# A minibinder against Ureaplasma adenine phosphoribosyltransferase

Let's begin with the surface the binder covered on adenine phosphoribosyltransferase from Ureaplasma parvum serovar 3: a patch of leucine, isoleucine and aromatic side chains, bordered by loops and charged residues. Every structure and binding outcome here came from computation rather than experiment.

The target sequence: MINIDYIKSKIRDVPDFPKKGIVFKDITPLFLEPKIIEKIVDDFADFAKSLNIDAIIGAESRGFLFAAPLSIKLNKPFILVRKPNKLPNDVYSAEYTLEYGSSRVEMHKDALKPNQRVLIVDDLLATGGTVAAIENLVRQAKGIVAGSVYLIRLGFLKGEEKLSGKVHALINY

The starting binder, 83 residues long: MLSPEELERRIRIFRKLAQGLTPEEALAHAYAWQRFIDNPDDPEAVREFKEAVRAALEALRERGGPGLSPEELEDLEAWLRSQ

Folding the sequences together gives this model.
């Protein structure tokens, strides 16, 4: 059984990083304990098993850290979604525009076939903008978003209201 | 002491403000936000939440402002000055 309080205790507060007034929540200490990562991945896999997943999408860069081991656990392809100009070859592109910012992400055009069901993996669900853009990429490829999983959800922000698939998060604020 | 209507208004305004924050900035304040929602009459929770709001406003000034109407911003700033 997963011990949420123990996992939270391993997330490190780094004050004034990258700028003054920010307390960065550093998840890197989790990776010093492979058993913690295994339990997180098991939790994500349990959620995913009812969703009939064909592929896993991981978002750059911290989403990759969970998507790769989850891909192995589920024996499903891992599709990378990256920031602009990082993927070679032909890509789909999507932008999510906010009042004071935007997010643009890319995915290889040949990564997903029509009607394939995907699980999106990231470390944090905040306002939902980045993942909504990823859902747009999946729609461009004629795929289906079955759901998404996160280490942390900021439920206060209601980001899942922008999303179409089922949402699961291990840590909920 | 906030009424349920006043509490919802504060939450709604701050949620709009958060749309301009990076996910990391939003996460940095998540504990204070949750404590305030759960304990809106606790003076310490209110103080911590006000500090989080001030930090968010400062970050957003560097990016062209908080995305609030003039009325919303004035209401928020008046609340921050209270106490």
């Amino acid at each position: 059984m997963i011990n949420i309080d123990y996992i939270k205790s391993k997330i490190r507060d780094v004050p004034d990083f990258p700028k003054k007034g920010i307390v960065f929540k550093d998840i890197t200490p989790l990776f010093l304990e492979p058993k913690i990562i295994e339990k997180i991945v098991d939790d994500f896999a349990d959620f995913a098993k009812s969703l009939n997943i064909d592929a896993i999408i991981g978002a750059e860069s911290r989403g990759f850290l969970f998507a790769a081991p989850l891909s192995i656990k589920l024996n499903k392809p891992f599709i990378l979604v990256r920031k602009p100009n990082k993927l070679p070859n032909d890509v789909y592109s999507a932008e999510y525009t906010l009042e004071y910012g935007s997010s643009r992400v890319e995915m290889h055009k040949d990564a997903l076939k029509p009607n394939q069901r995907v699980l999106i993996v990231d470390d944090l669900l905040a306002t939902g903008g980045t993942v909504a853009a990823i859902e747009n990429l999946v729609r461009q490829a004629k795929g289906i978003v079955a759901g998404s999983v996160y280490l942390i959800r900021l439920g206060f922000l209601k980001g899942e209201e922008k999303l179409s698939g089922k949402v699961h998060a291990l840590i909920n604020y | 002491m906030l009424s349920p209507e006043e509490l919802e208004r504060r939450i709604r305004i701050f949620r709009k403000l958060a749309q301009g924050l990076t996910p990391e900035e939003a996460l940095a304040h998540a504990y204070a936000w949750q404590r305030f929602i759960d304990n809106p009459d606790d003076p310490e929770a209110v103080r911590e939440f006000k500090e989080a709001v001030r930090a968010a406003l400062e970050a957003l000034r560097e990016r062209g402002g908080p995305g609030l109407s003039p009325e919303e911003l004035e209401d928020l700033e008046a609340w921050l000055r209270s106490q």

The binder's first helix lay against target Phe156 and Leu157, while its second reached across target Lys25, Leu124 and Tyr173. Each variant was compared with the best design so far, which I'll call the baseline.

## G64L

The model said G64L left the interface about as strong as before. Binder Gly64, in a loop, grazed target Tyr100, and leucine packed against that ring. Meanwhile, binder Ala18 lost contact with target Leu157, perhaps offsetting the gain. Glycine stayed.

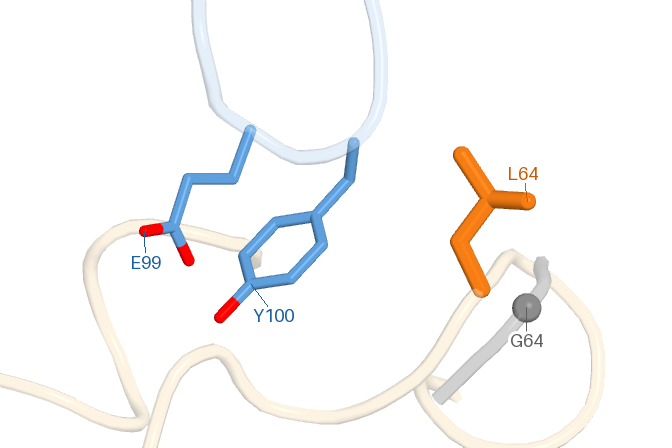
G64L beside target Glu99 and Tyr100, with the old side chain gray, the new one orange and target residues blue. Here and below, any dashes link polar atoms that lie close in one sampled model; only those that persist from model to model count as bonds in the text.

## R15L

The R15L variant's predicted affinity sank far below the baseline's. In helix 1, binder Arg15 had hydrogen-bonded to the backbone of target Phe156 and rested against target Lys158, despite their like charges. Leucine gave no reliable pose, possibly because its side chain cannot make that bond. Arginine was retained.

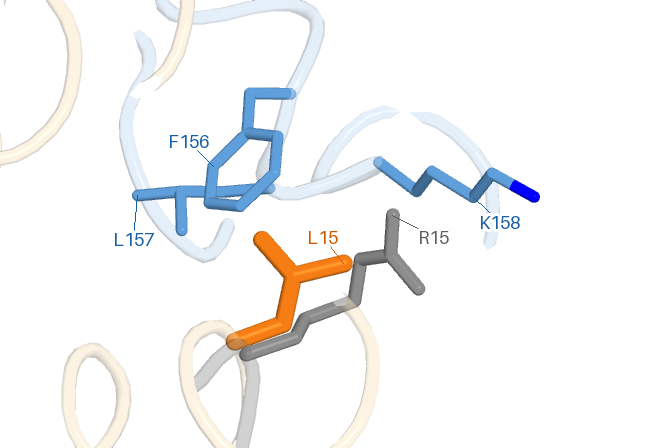
R15L laid onto the earlier design's pose, with target Phe156, Leu157 and Lys158.

## P66F

Modelled binding by the P66F variant resembled that of the baseline. Binder Pro66, another loop residue, only brushed target Tyr100, and phenylalanine found no consistent partner. The aromatic ring apparently added nothing, and the edit was dropped.

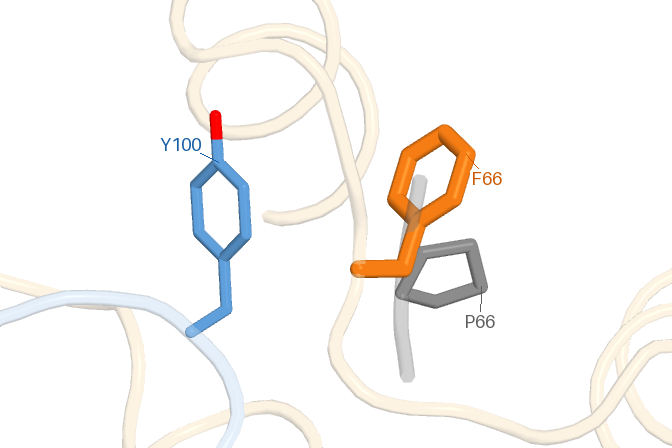
P66F with target Tyr100.

## G65E

The G65E variant was expected to bind about as well as the baseline. Binder Gly65 skimmed target Tyr100 from the same loop, whereas glutamate made no lasting contact. Binder Ala18 again parted from target Leu157, and the baseline stood.

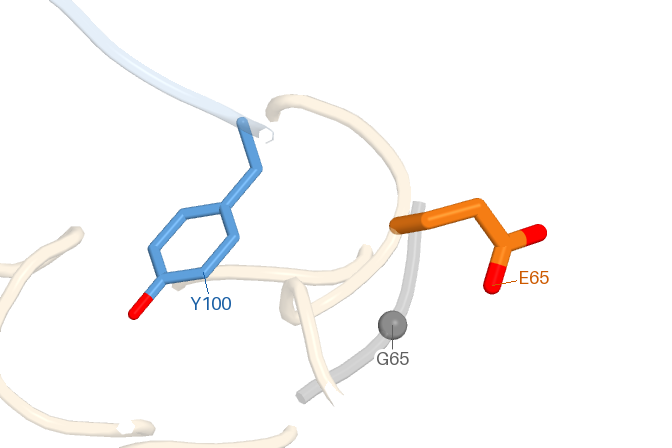
G65E with target Tyr100.

## L27S

For L27S, the model returned essentially unaltered binding. Binder Leu27, in helix 2, had nestled among target Lys25, Leu124, Ile152, Leu154 and Tyr173, while the small, polar serine just reached target Leu124 and Ala126.

Notice, though, that the binder shifted. Its Pro23 traded target Leu124 for Thr130, and its Ala28 and His29 met target Ile22. These contacts may have compensated for packing lost here and elsewhere. Leucine stayed.

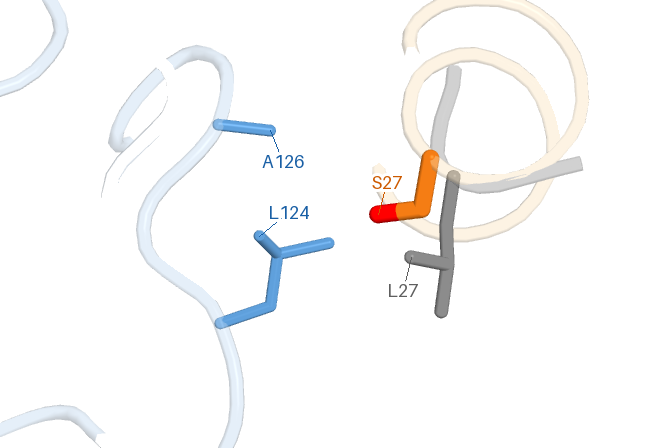
L27S with target Leu124 and Ala126, the old binder laid onto the new pose.

## G20W

With G20W, the predicted interaction was reinforced. Binder Gly20, in helix 1, had scarcely reached target Tyr100. Tryptophan packed against target Glu99, and binder Pro23 picked up target Tyr100, although binder Ala18 lost target Leu157. The broad indole plausibly helped by covering a loop that glycine could not. This variant became the baseline.

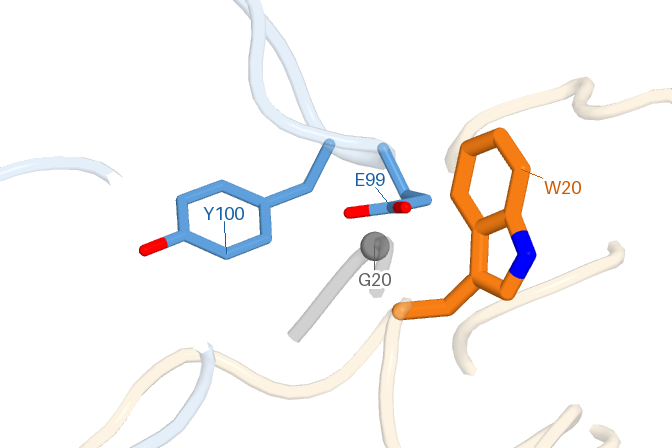
G20W with target Glu99 and Tyr100.

## E25F

According to the model, E25F greatly weakened the interface. Binder Glu25, in helix 2, had made only glancing contact with target Lys19 and Ile22, yet phenylalanine left the binder without a dependable placement. Those slight contacts did not explain so large a loss. The edit was rejected.

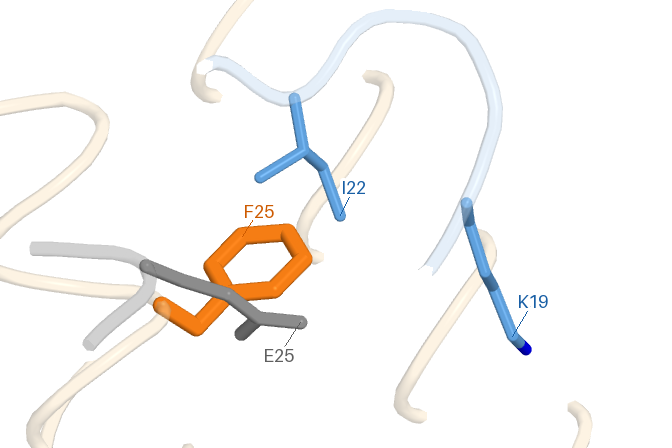
E25F with target Lys19 and Ile22.

## F14Q

The F14Q variant's computed affinity stayed roughly level with the baseline's. Binder Phe14, in helix 1, had leaned on target Phe156, which glutamine hardly touched. Binder Arg15 and Ala18 gained packing on target Leu157, while binder Pro23, Ala30 and Trp33 each lost a contact. The changes seemed to balance, and phenylalanine remained.

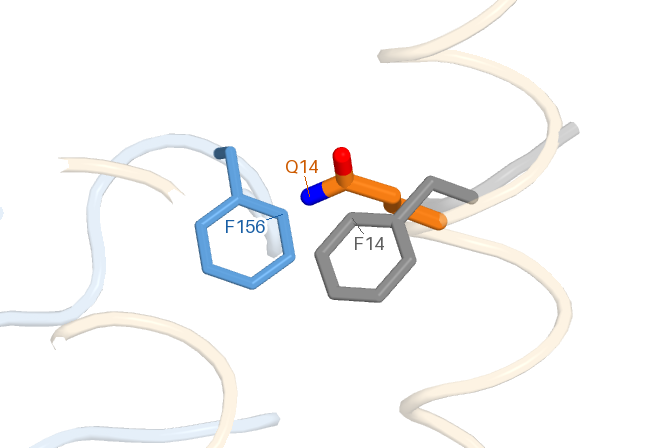
F14Q with target Phe156.

## A18I

Predicted binding by the A18I variant trailed that of the baseline. Binder Ala18, in helix 1, lightly touched target Phe156 and Leu157, and isoleucine packed against both. So more contact did not mean a better design. The branched side chain may have crowded a space suited to a methyl group, and alanine was kept.

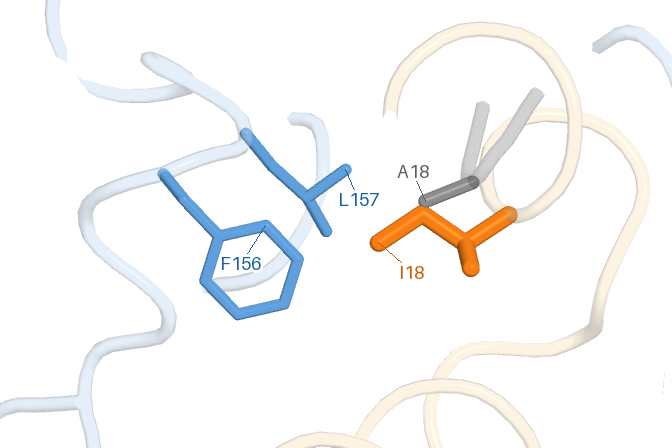
A18I with target Phe156 and Leu157.

## E25W

The E25W variant was expected to bind far less avidly than the baseline. Where binder Glu25 had brushed target Lys19 and Ile22, tryptophan yielded no trustworthy pose. That echoed phenylalanine and suggested that large rings fitted poorly here. The baseline was unchanged.

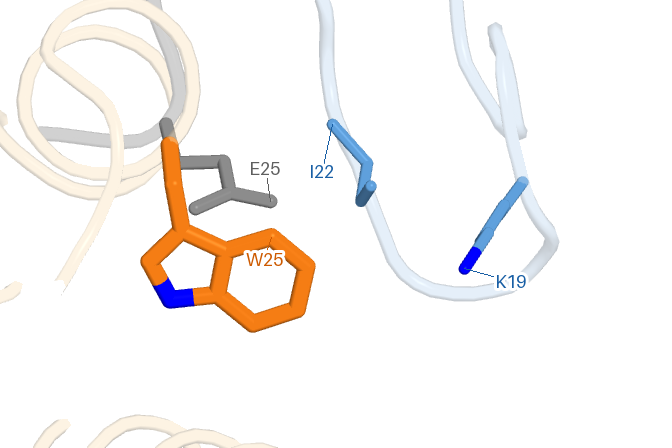
E25W with target Lys19 and Ile22.

## A30V

The model's verdict on A30V was much the same binding as before. Binder Ala30, in helix 2, rested on target Tyr173. Valine kept that contact and added target Leu154 and Phe156, while binder Arg15 gained target Leu157. This hydrophobic patch apparently accepted a little more bulk without rewarding it, so alanine stayed.

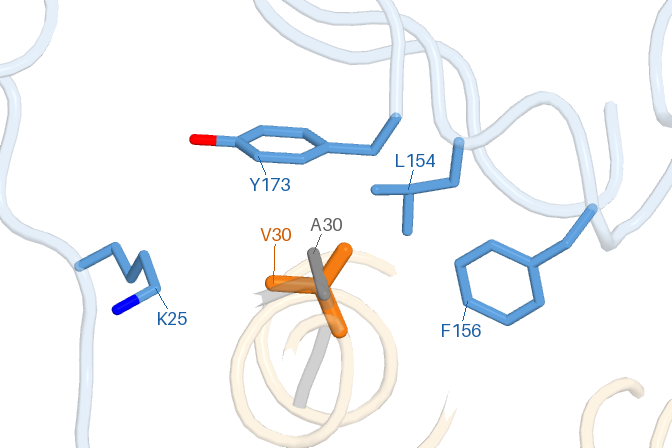
A30V with target Lys25, Leu154, Phe156 and Tyr173.

## E25V

Under E25V, the modelled interaction was essentially undisturbed. Valine packed against target Ile22, which binder Glu25 had only grazed, and binder Arg63 no longer sat near the like charge of target Lys19. Since the acid could be spared, the aromatic edits here more likely suffered from size or shape than from lost charge. Valine was not carried forward.

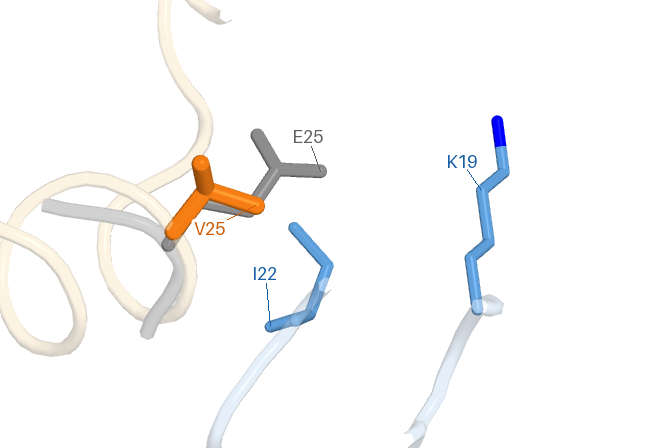
E25V with target Lys19 and Ile22.

## A30K

The model said A30K severely weakened the interface. Binder Ala30 had sat against target Tyr173, but with lysine no convincing complex emerged. Given that valine was tolerated, I would infer that a long, charged side chain was too costly to bury among these hydrophobic residues. Alanine remained.

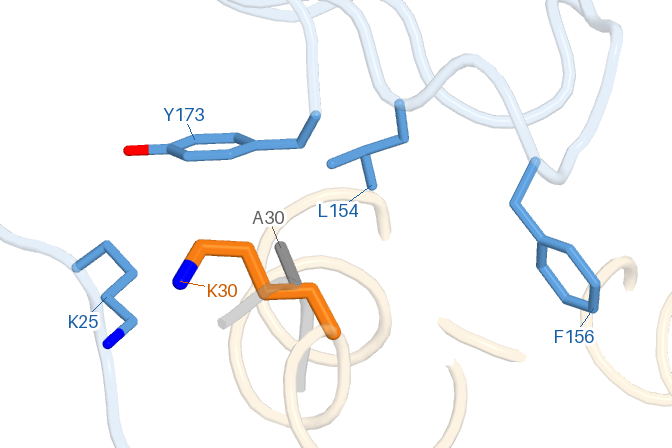
A30K with target Lys25, Leu154, Phe156 and Tyr173.

## Y31D

The Y31D variant's predicted affinity rose far above the baseline's. Binder Tyr31, in helix 2, had packed against target Lys25 and Tyr173 and hydrogen-bonded to the latter. Aspartate also bonded to that tyrosine, and it formed a salt bridge with the lysine.

Pairing the charge apparently outweighed the loss of the ring and of contacts elsewhere: binder Leu27 left target Tyr173, and binder Glu62 lost its salt bridge to target Lys19. Y31D joined G20W in the baseline.

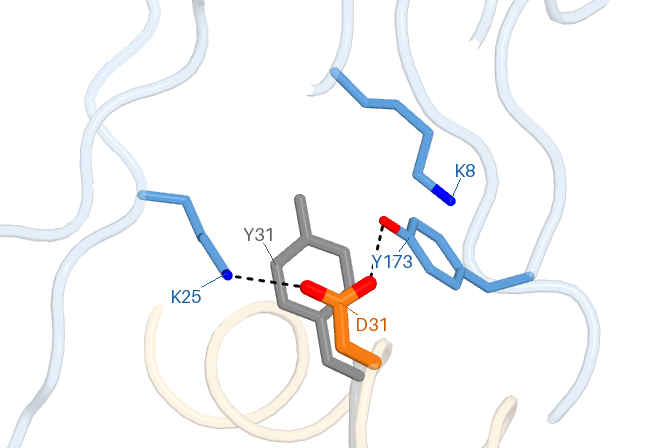
Y31D with target Lys8, Lys25 and Tyr173.

## W33V

Computed binding by the W33V variant surpassed that of the baseline. Binder Trp33, in helix 2, lay against target Phe156, and so did the smaller valine. Binder Phe14, Arg15 and Ala18 all gained packing on target Leu157, although some contacts went, including a hydrogen bond from binder Gln19 to that leucine's backbone. Removing bulk may have let helix 1 settle more snugly. The edit was carried forward.

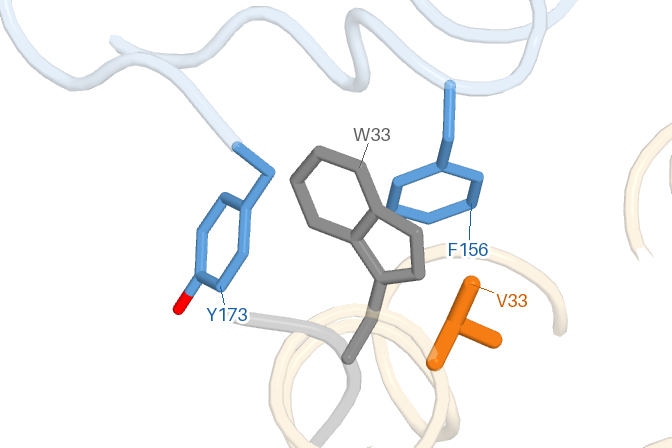
W33V with target Phe156 and Tyr173.

## F14R

With F14R, the predicted interaction was badly undermined. Binder Phe14 had covered target Phe156 and Leu157, whereas arginine held no stable contact. The pose moved, separating binder Gln19 from target Thr127 and costing binder Asp31 its hydrogen bond and binder Gln34 its packing with target Tyr173. Neutral glutamine had been tolerated on an earlier baseline, so arginine's charge or length may have been the difficulty. Phenylalanine stayed.

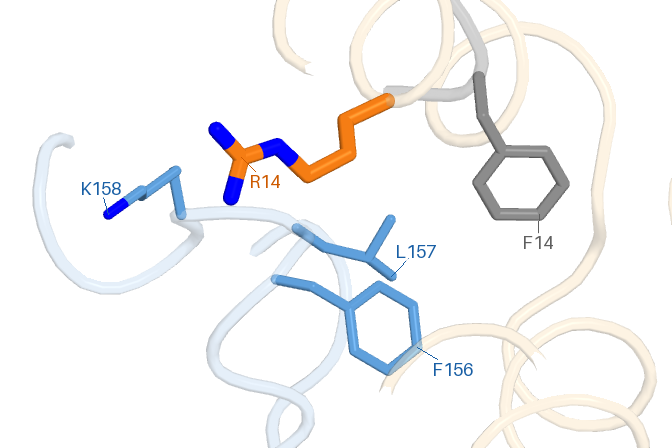
F14R with target Phe156, Leu157 and Lys158.

## G20W, Y31D and W33V together

The best design overall carried these three edits and was predicted to bind far better than the start, with a confidently modelled interface.

Its sequence: MLSPEELERRIRIFRKLAQWLTPEEALAHADAVQRFIDNPDDPEAVREFKEAVRAALEALRERGGPGLSPEELEDLEAWLRSQ

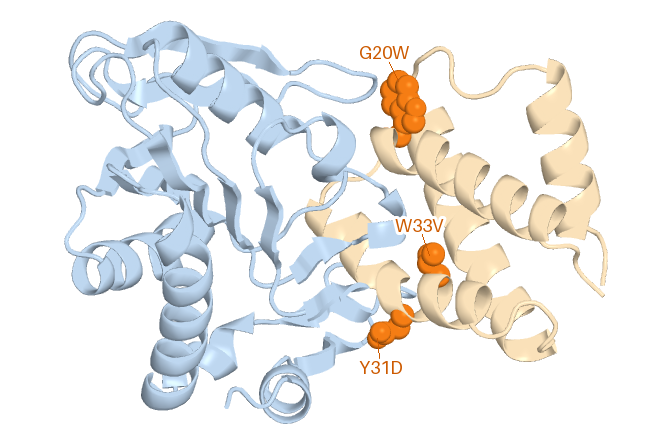
The whole final complex, with the target pale blue, the binder pale orange and the side chains from G20W, Y31D and W33V as orange spheres.

So what did this target want from a binder? The predictions favored hydrophobic cover for target Phe156 and Leu157, supplied by binder Phe14, Ala18, Ala30, Val33 and Ile37, with the smaller option preferred at positions 18 and 33. Added bulk paid off at binder position 20, where tryptophan met target Glu99 and Tyr100.

Among polar contacts, they favored binder Arg15 bonding to the backbone of target Phe156, and binder Asp31 pairing with target Lys25 and Tyr173. Binder Glu24 also formed a salt bridge with target Arg62, though no variant tested it.

The edits in the binder's loop at 64 to 66 made little predicted difference, and even its well-packed Leu27 tolerated serine. What the predictions advised avoiding in the binder was leucine at 15, isoleucine at 18, large aromatic rings at 25, and long, positively charged side chains at 14 or 30, facing the target's hydrophobic patch.